Designing a nanobody against cytitidyltransferase

Target, cytitidyltransferase: MKDFKKLREEALRQQQRQNGVFEEGDFVMSSRTGDRGSIHRVGGNYAIVITEDGKMFREWMKNIRAINTN

Starting nanobody, numbered sequentially along the chain: QVQLVESGGGSVQAGGSLRLSCAASGNIFDFVVVGWFRQAPGKEREGVAALIIFIGRTYYADSVKGRFTVSLDNAKNTVYLQMNSLKPEDTALYYCAAVENFDYVNVLDPKYYQYWGQGTQVTVSA

All structures and binding effects described here were predicted by computer, and none was measured in the laboratory.

1. The first trial paired p.Ile55Tyr in CDR2 with p.Phe102Asn in CDR3, and predicted affinity fell sharply. In the starting design, which remained the baseline, binder Ile55 rested against the target's His40, while binder Phe102 lay across target Ile48, Met56 and Phe57. The variant could not be placed reliably on the target. A small polar asparagine may have suited that greasy patch poorly, or tyrosine may have been too bulky at 55.

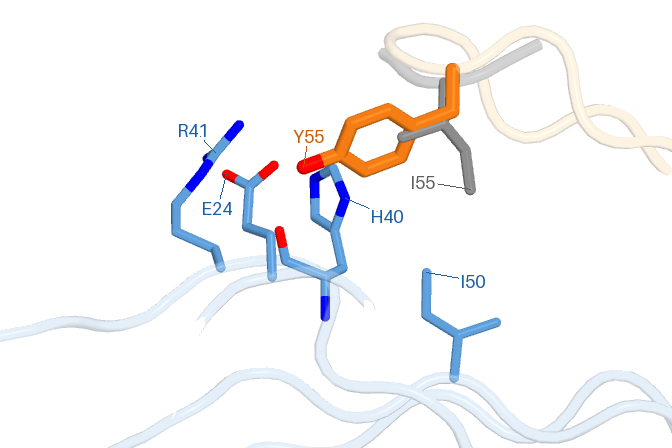
The p.Ile55Tyr variant laid onto the earlier pose near target Glu24, His40, Arg41 and Ile50, with the old side chain gray, the new one orange and target residues blue. The close-ups each come from a single predicted structure, whose polar contacts are dashed; the text follows the consensus of the predictions, so the two can differ.

2. With p.Ile55Ala alone, the modelled interface improved. Alanine still reached the target's His40, and new packing appeared elsewhere: binder Phe54 and Val105 met target Met56, and binder Phe102 met target Arg58. Trimming the branched side chain plausibly let both loops settle closer. This design became the baseline.

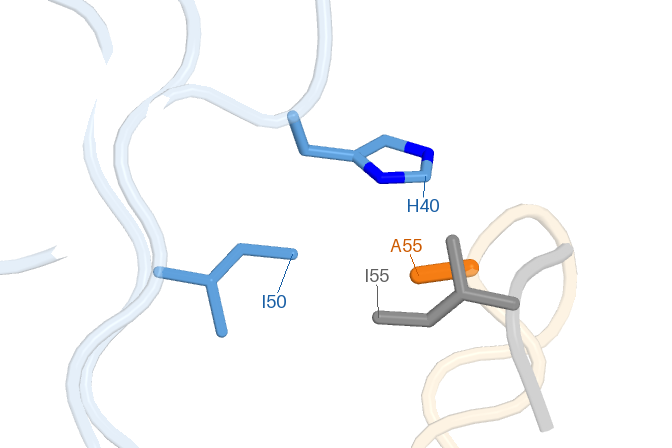
The p.Ile55Ala site with target His40 and Ile50.

3. The CDR2 mutation p.Gly56Arg left predicted affinity about level. Neither glycine nor arginine made lasting contact with the target, so the added length and charge apparently had nothing to act on. Glycine stayed.

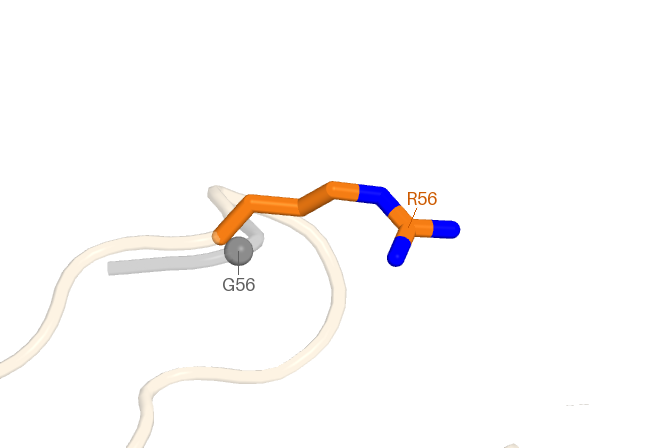
The p.Gly56Arg site, with no target residue near enough to draw.

4. In CDR1, p.Val32Pro made little difference to the prediction. Valine had packed against the target's Met56, whereas proline only grazed it. That contact seemed dispensable, perhaps because CDR2 and CDR3 also covered the methionine. The baseline was unchanged.

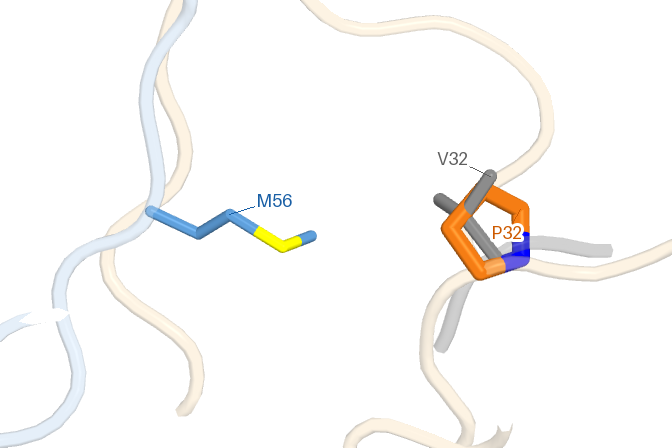
The p.Val32Pro site with target Met56.

5. Next came p.Tyr59Pro in CDR2, which was predicted to diminish binding greatly. The binder's tyrosine had hydrogen-bonded to the backbone of target Thr51 and leaned on target Asp53 and Gly54. With proline, no dependable pose emerged. Proline offers neither a hydroxyl nor a broad aromatic face, and it may also have distorted the binder's own strand. Tyr59 was retained.

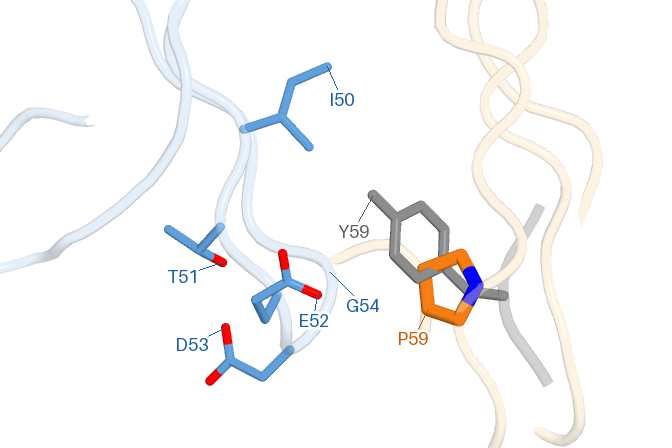
The p.Tyr59Pro site with the target stretch from Ile50 to Gly54.

6. Combining p.Val32Ala in CDR1 with p.Arg57Ile in CDR2 raised predicted affinity. Ala32 only brushed the target's Met56. Binder Arg57 had skimmed target Ser38, Ile50, Thr51 and Glu52, whereas isoleucine packed properly on Ile50. Binder Phe54 also gained target Arg41 and Ile50, although binder Ala55 eased away from target His40. Matching one hydrophobic side chain with another is an appealing explanation, but neither mutation was tested alone. Both entered the baseline.

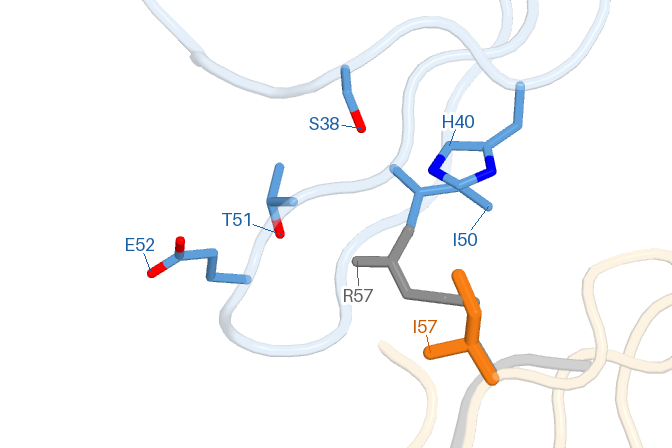
The p.Arg57Ile site with target Ser38, His40, Ile50, Thr51 and Glu52.

7. The CDR3 mutation p.Tyr104Lys was expected to hurt. Tyrosine had lain against the target's Lys55 and Phe57. Lysine kept Phe57 and formed a salt bridge with target Asp35, but it lost Lys55, possibly because the like charges repelled. In CDR2, binder Phe54 let go of target Met56, and binder Ile57 of target Ile50. The salt bridge apparently did not pay for the lost packing, and tyrosine stayed.

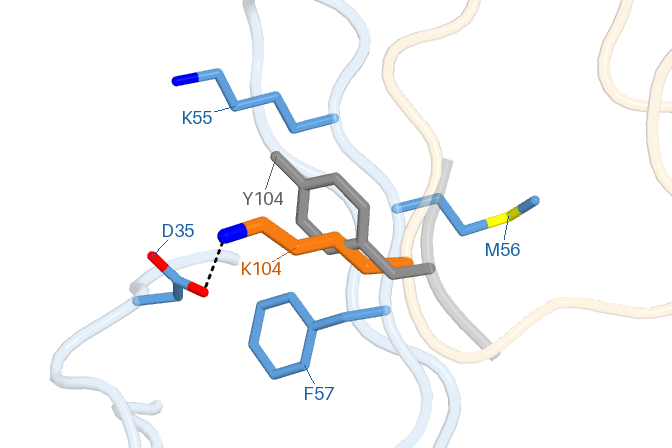
The p.Tyr104Lys site with target Asp35, Lys55, Met56 and Phe57.

8. Two CDR3 mutations, p.Asp103Gln and p.Asn106Trp, were together predicted to boost binding. Gln103 preserved the backbone-to-backbone hydrogen bond with target Arg58 and added a side-chain bond to that residue's backbone. Where Asn106 had hardly reached target Gly54 and Lys55, tryptophan covered both, along with Asp53. A broad ring can lie over an exposed glycine and a lysine's hydrocarbon stem, which may be why it suited this spot. The pair joined the baseline with shared credit.

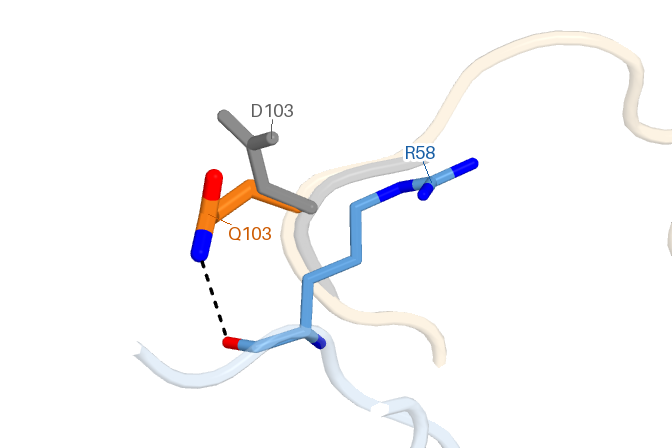
The p.Asp103Gln site with target Arg58.

9. Predicted affinity fell with p.Phe54Tyr in CDR2. The binder's phenylalanine had nestled among target His40, Arg41, Ile48 and Met56, but tyrosine managed only a faint touch on His40. Binder Ala55 regained His40, while binder Ile57 lost target Ile50. The extra hydroxyl probably found no room or partner in this partly hydrophobic site, displacing the ring. Phe54 was kept.

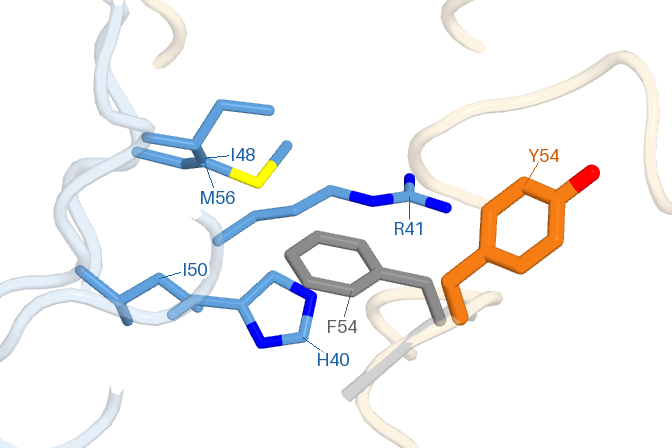
The p.Phe54Tyr site with target His40, Arg41, Ile48, Ile50 and Met56.

10. When p.Ala55Ser in CDR2 accompanied p.Tyr104Leu in CDR3, the modelled interface deteriorated badly. Serine, like alanine, only grazed the target's His40. Leucine held target Lys55 but no longer reached Phe57. Binder Phe54 lost target His40 and Ile48, and binder Ile57 gave up target Ile50, which binder Tyr59 picked up. Packing thus thinned in both loops, though the blame could not be divided. Neither mutation was adopted.

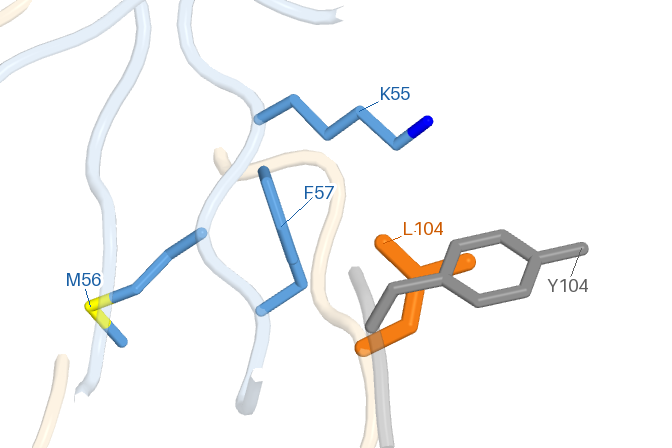
The p.Tyr104Leu site with target Lys55, Met56 and Phe57.

11. The pairing of p.Tyr59His in CDR2 and p.Val105Phe in CDR3 proved far inferior by the score, and the baseline stood. No trustworthy pose was found. Histidine may have been too short to reproduce tyrosine's bond to the backbone of target Thr51. Binder Val105 had both packed on target Met56 and hydrogen-bonded with it backbone to backbone, a close fit that phenylalanine could have crowded.

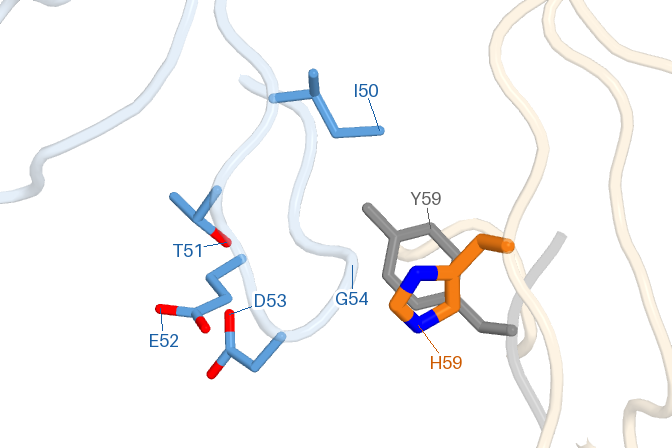
The p.Tyr59His site with target Ile50, Thr51, Glu52, Asp53 and Gly54.

12. A steep drop in predicted affinity followed p.Val33Ser in CDR1 with p.Phe102Tyr in CDR3. Ser33 lost valine's marginal touch on target Met56. Tyr102 kept target Ile48, Met56 and a backbone bond to Arg58, but stopped packing on Phe57 and Arg58. Nearby, binder Gln103 lost its side-chain bond and binder Tyr104 left target Phe57, while binder Tyr59 gained target Ile50. The hydroxyl may have shifted CDR3, or serine may have weakened the loop's support. Both were discarded.

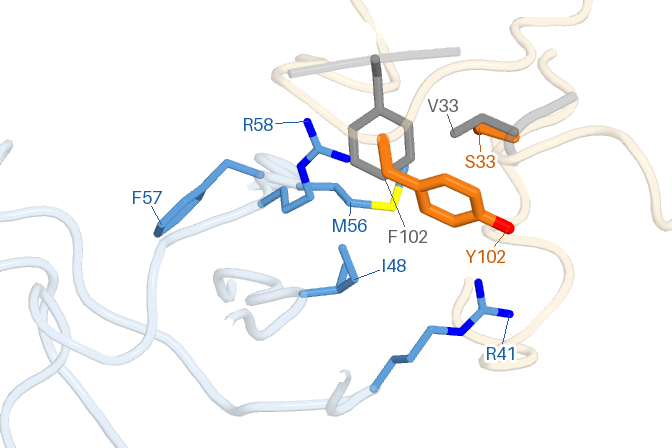
The p.Phe102Tyr and p.Val33Ser sites with target Arg41, Ile48, Met56, Phe57 and Arg58.

13. Introducing two acids into CDR3, p.Phe102Glu and p.Tyr104Asp, was expected to hurt severely. Glu102 made a salt bridge with target Arg41 and kept Ile48, but gave up packing on Met56, Phe57 and Arg58. Asp104 touched target Phe57 without Lys55. Binder Gln103 lost both bonds to target Arg58, and binder Val105 stopped packing on target Met56. Despite the basic residues nearby, charge seemed a poor substitute for aromatic coverage, and the baseline held.

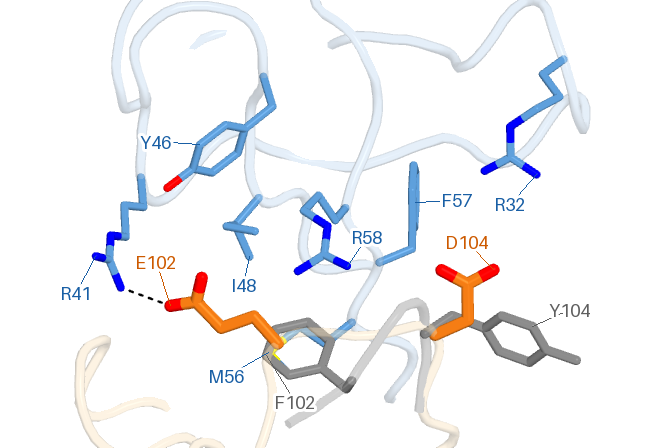
The p.Phe102Glu and p.Tyr104Asp sites with target residues including Arg41, Ile48, Met56, Phe57 and Arg58.

14. With p.Tyr104Gln and p.Trp106Tyr in CDR3, predicted binding was roughly unchanged. Glutamine packed on both target Lys55 and Phe57 and added a hydrogen bond to Lys55, suggesting that position 104 did not strictly need a ring. Tyr106 kept Lys55 but lost target Asp53 and Gly54. Each mutation may have been harmless, or one may have offset the other. The baseline did not move.

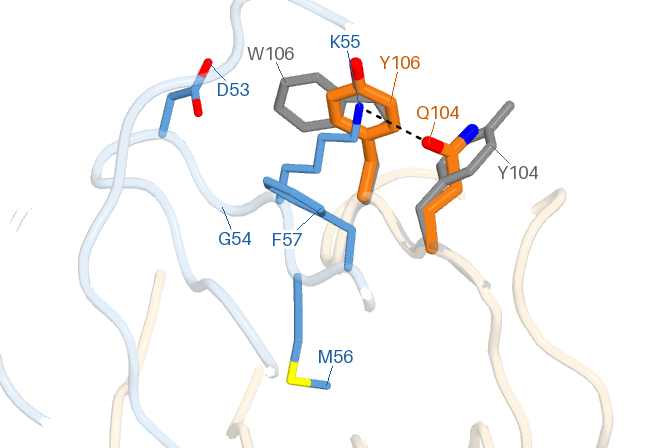
The p.Tyr104Gln and p.Trp106Tyr sites with the target stretch from Asp53 to Phe57.

15. On its own, p.Trp106Leu was predicted to diminish binding. Leucine retained target Lys55 but not Asp53 or Gly54, and binder Val105 lost its packing on target Met56. Tyrosine had shed the same two contacts in trial 14 without a net penalty, so those losses alone may not explain the result. A flat ring may have steadied the loop better, or Gln104 may have compensated there. Trp106 stayed.

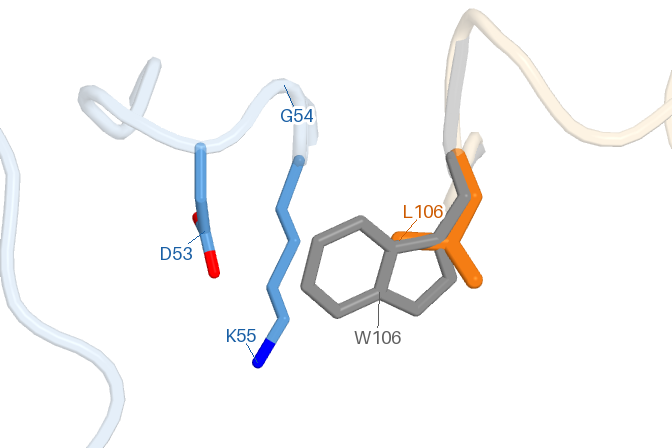
The p.Trp106Leu site with target Asp53, Gly54 and Lys55.

16. Making p.Val105Leu together with p.Trp106Leu sent predicted affinity far below the baseline, and both were dropped. The variant had no reliable pose. Since Leu106 alone had been less damaging, the further loss pointed to position 105, at least in this combination. Valine branches close to the backbone and favors an extended strand, so it may have supported the pairing with target Met56 better than the longer leucine.

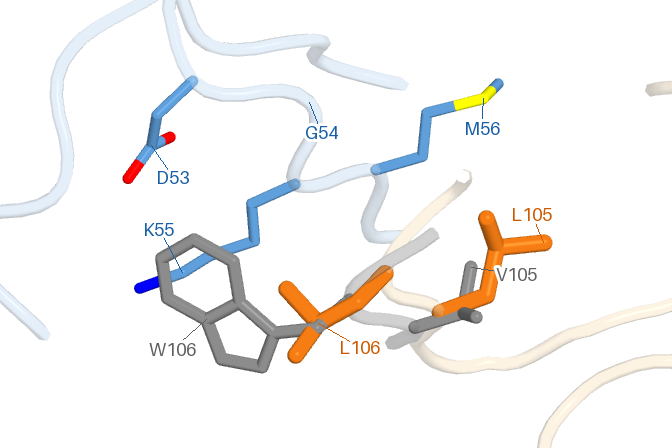
The p.Val105Leu and p.Trp106Leu sites with target Asp53, Gly54, Lys55 and Met56.

17. The modelled interface deteriorated sharply under p.Phe54Trp in CDR2 plus p.Phe102Leu in CDR3. Both phenylalanines had packed on target Ile48 and Met56, and without them the binder's placement was uncertain. Tryptophan may have been too large and leucine too small, suggesting that shape mattered as well as hydrophobicity. Neither was carried forward.

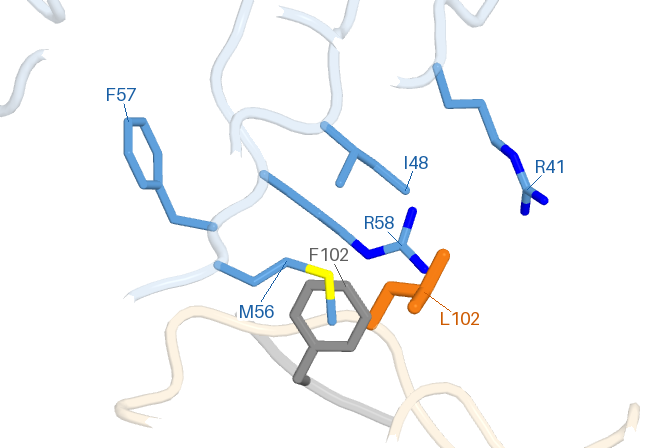
The p.Phe102Leu variant laid onto the earlier pose, with target Arg41, Ile48, Met56, Phe57 and Arg58.

18. The CDR3 pair p.Phe102Met and p.Gln103Tyr lowered predicted affinity. Methionine kept target Ile48 and Met56 and reached Arg41, but lost packing on Phe57 and Arg58. Tyr103 retained the backbone pairing with Arg58 and packed against it, at the cost of glutamine's extra hydrogen bond. Binder Tyr104 also slipped off target Phe57. Leaving that ring uncovered may have contributed, and the baseline was kept.

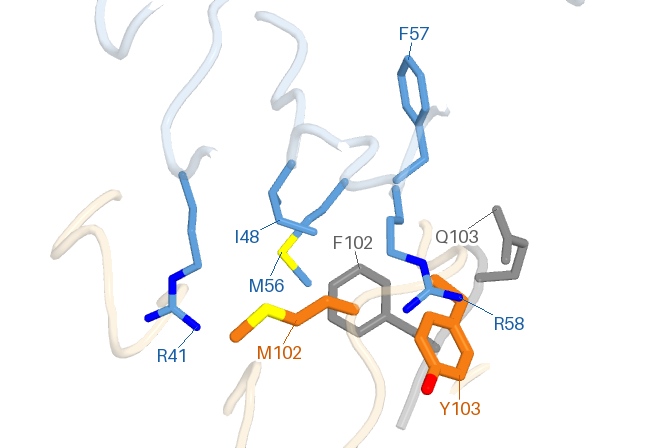
The p.Phe102Met and p.Gln103Tyr sites with target Arg41, Ile48, Met56, Phe57 and Arg58.

The best design overall was the one from trial 8, carrying p.Val32Ala, p.Ile55Ala, p.Arg57Ile, p.Asp103Gln and p.Asn106Trp. Its predicted binding was far better than the starting design's, and its interface was modelled with moderate confidence.

Final nanobody: QVQLVESGGGSVQAGGSLRLSCAASGNIFDFAVVGWFRQAPGKEREGVAALIIFAGITYYADSVKGRFTVSLDNAKNTVYLQMNSLKPEDTALYYCAAVENFQYVWVLDPKYYQYWGQGTQVTVSA

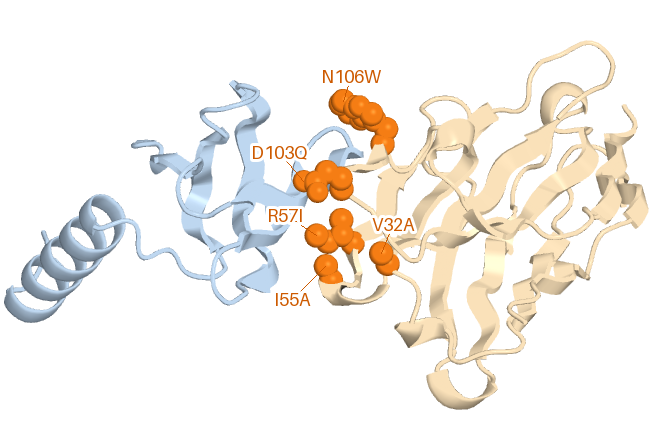
The whole final complex, with the target pale blue, the binder pale orange and side chains that differ from the start as orange spheres.

For this target, the predictions favored a CDR3 running alongside the target's strand, with binder positions 103, 105 and 107 making backbone hydrogen bonds to target Arg58, Met56 and Gly54. Compact valine suited 105, glutamine at 103 supplied an extra bond, and an aromatic ring was preferred at 106. Position 104 fared best when it reached both target Lys55 and Phe57, as tyrosine and glutamine did.

They also favored hydrophobic cover for target Ile48, Ile50 and Met56, provided by binder Phe54, Phe102, Ile52 and Ile57, with a small alanine at 55 and Tyr59 bonded to the backbone of target Thr51. Every variant replacing binder Phe54, Tyr59, Phe102 or Val105 fared worse, although the last two were only ever changed alongside another mutation. Binder positions 32 and 56 tolerated the changes tried. The predictions argued against enlarging residues 54 or 105, putting proline at 59, and trading aromatic packing for salt bridges.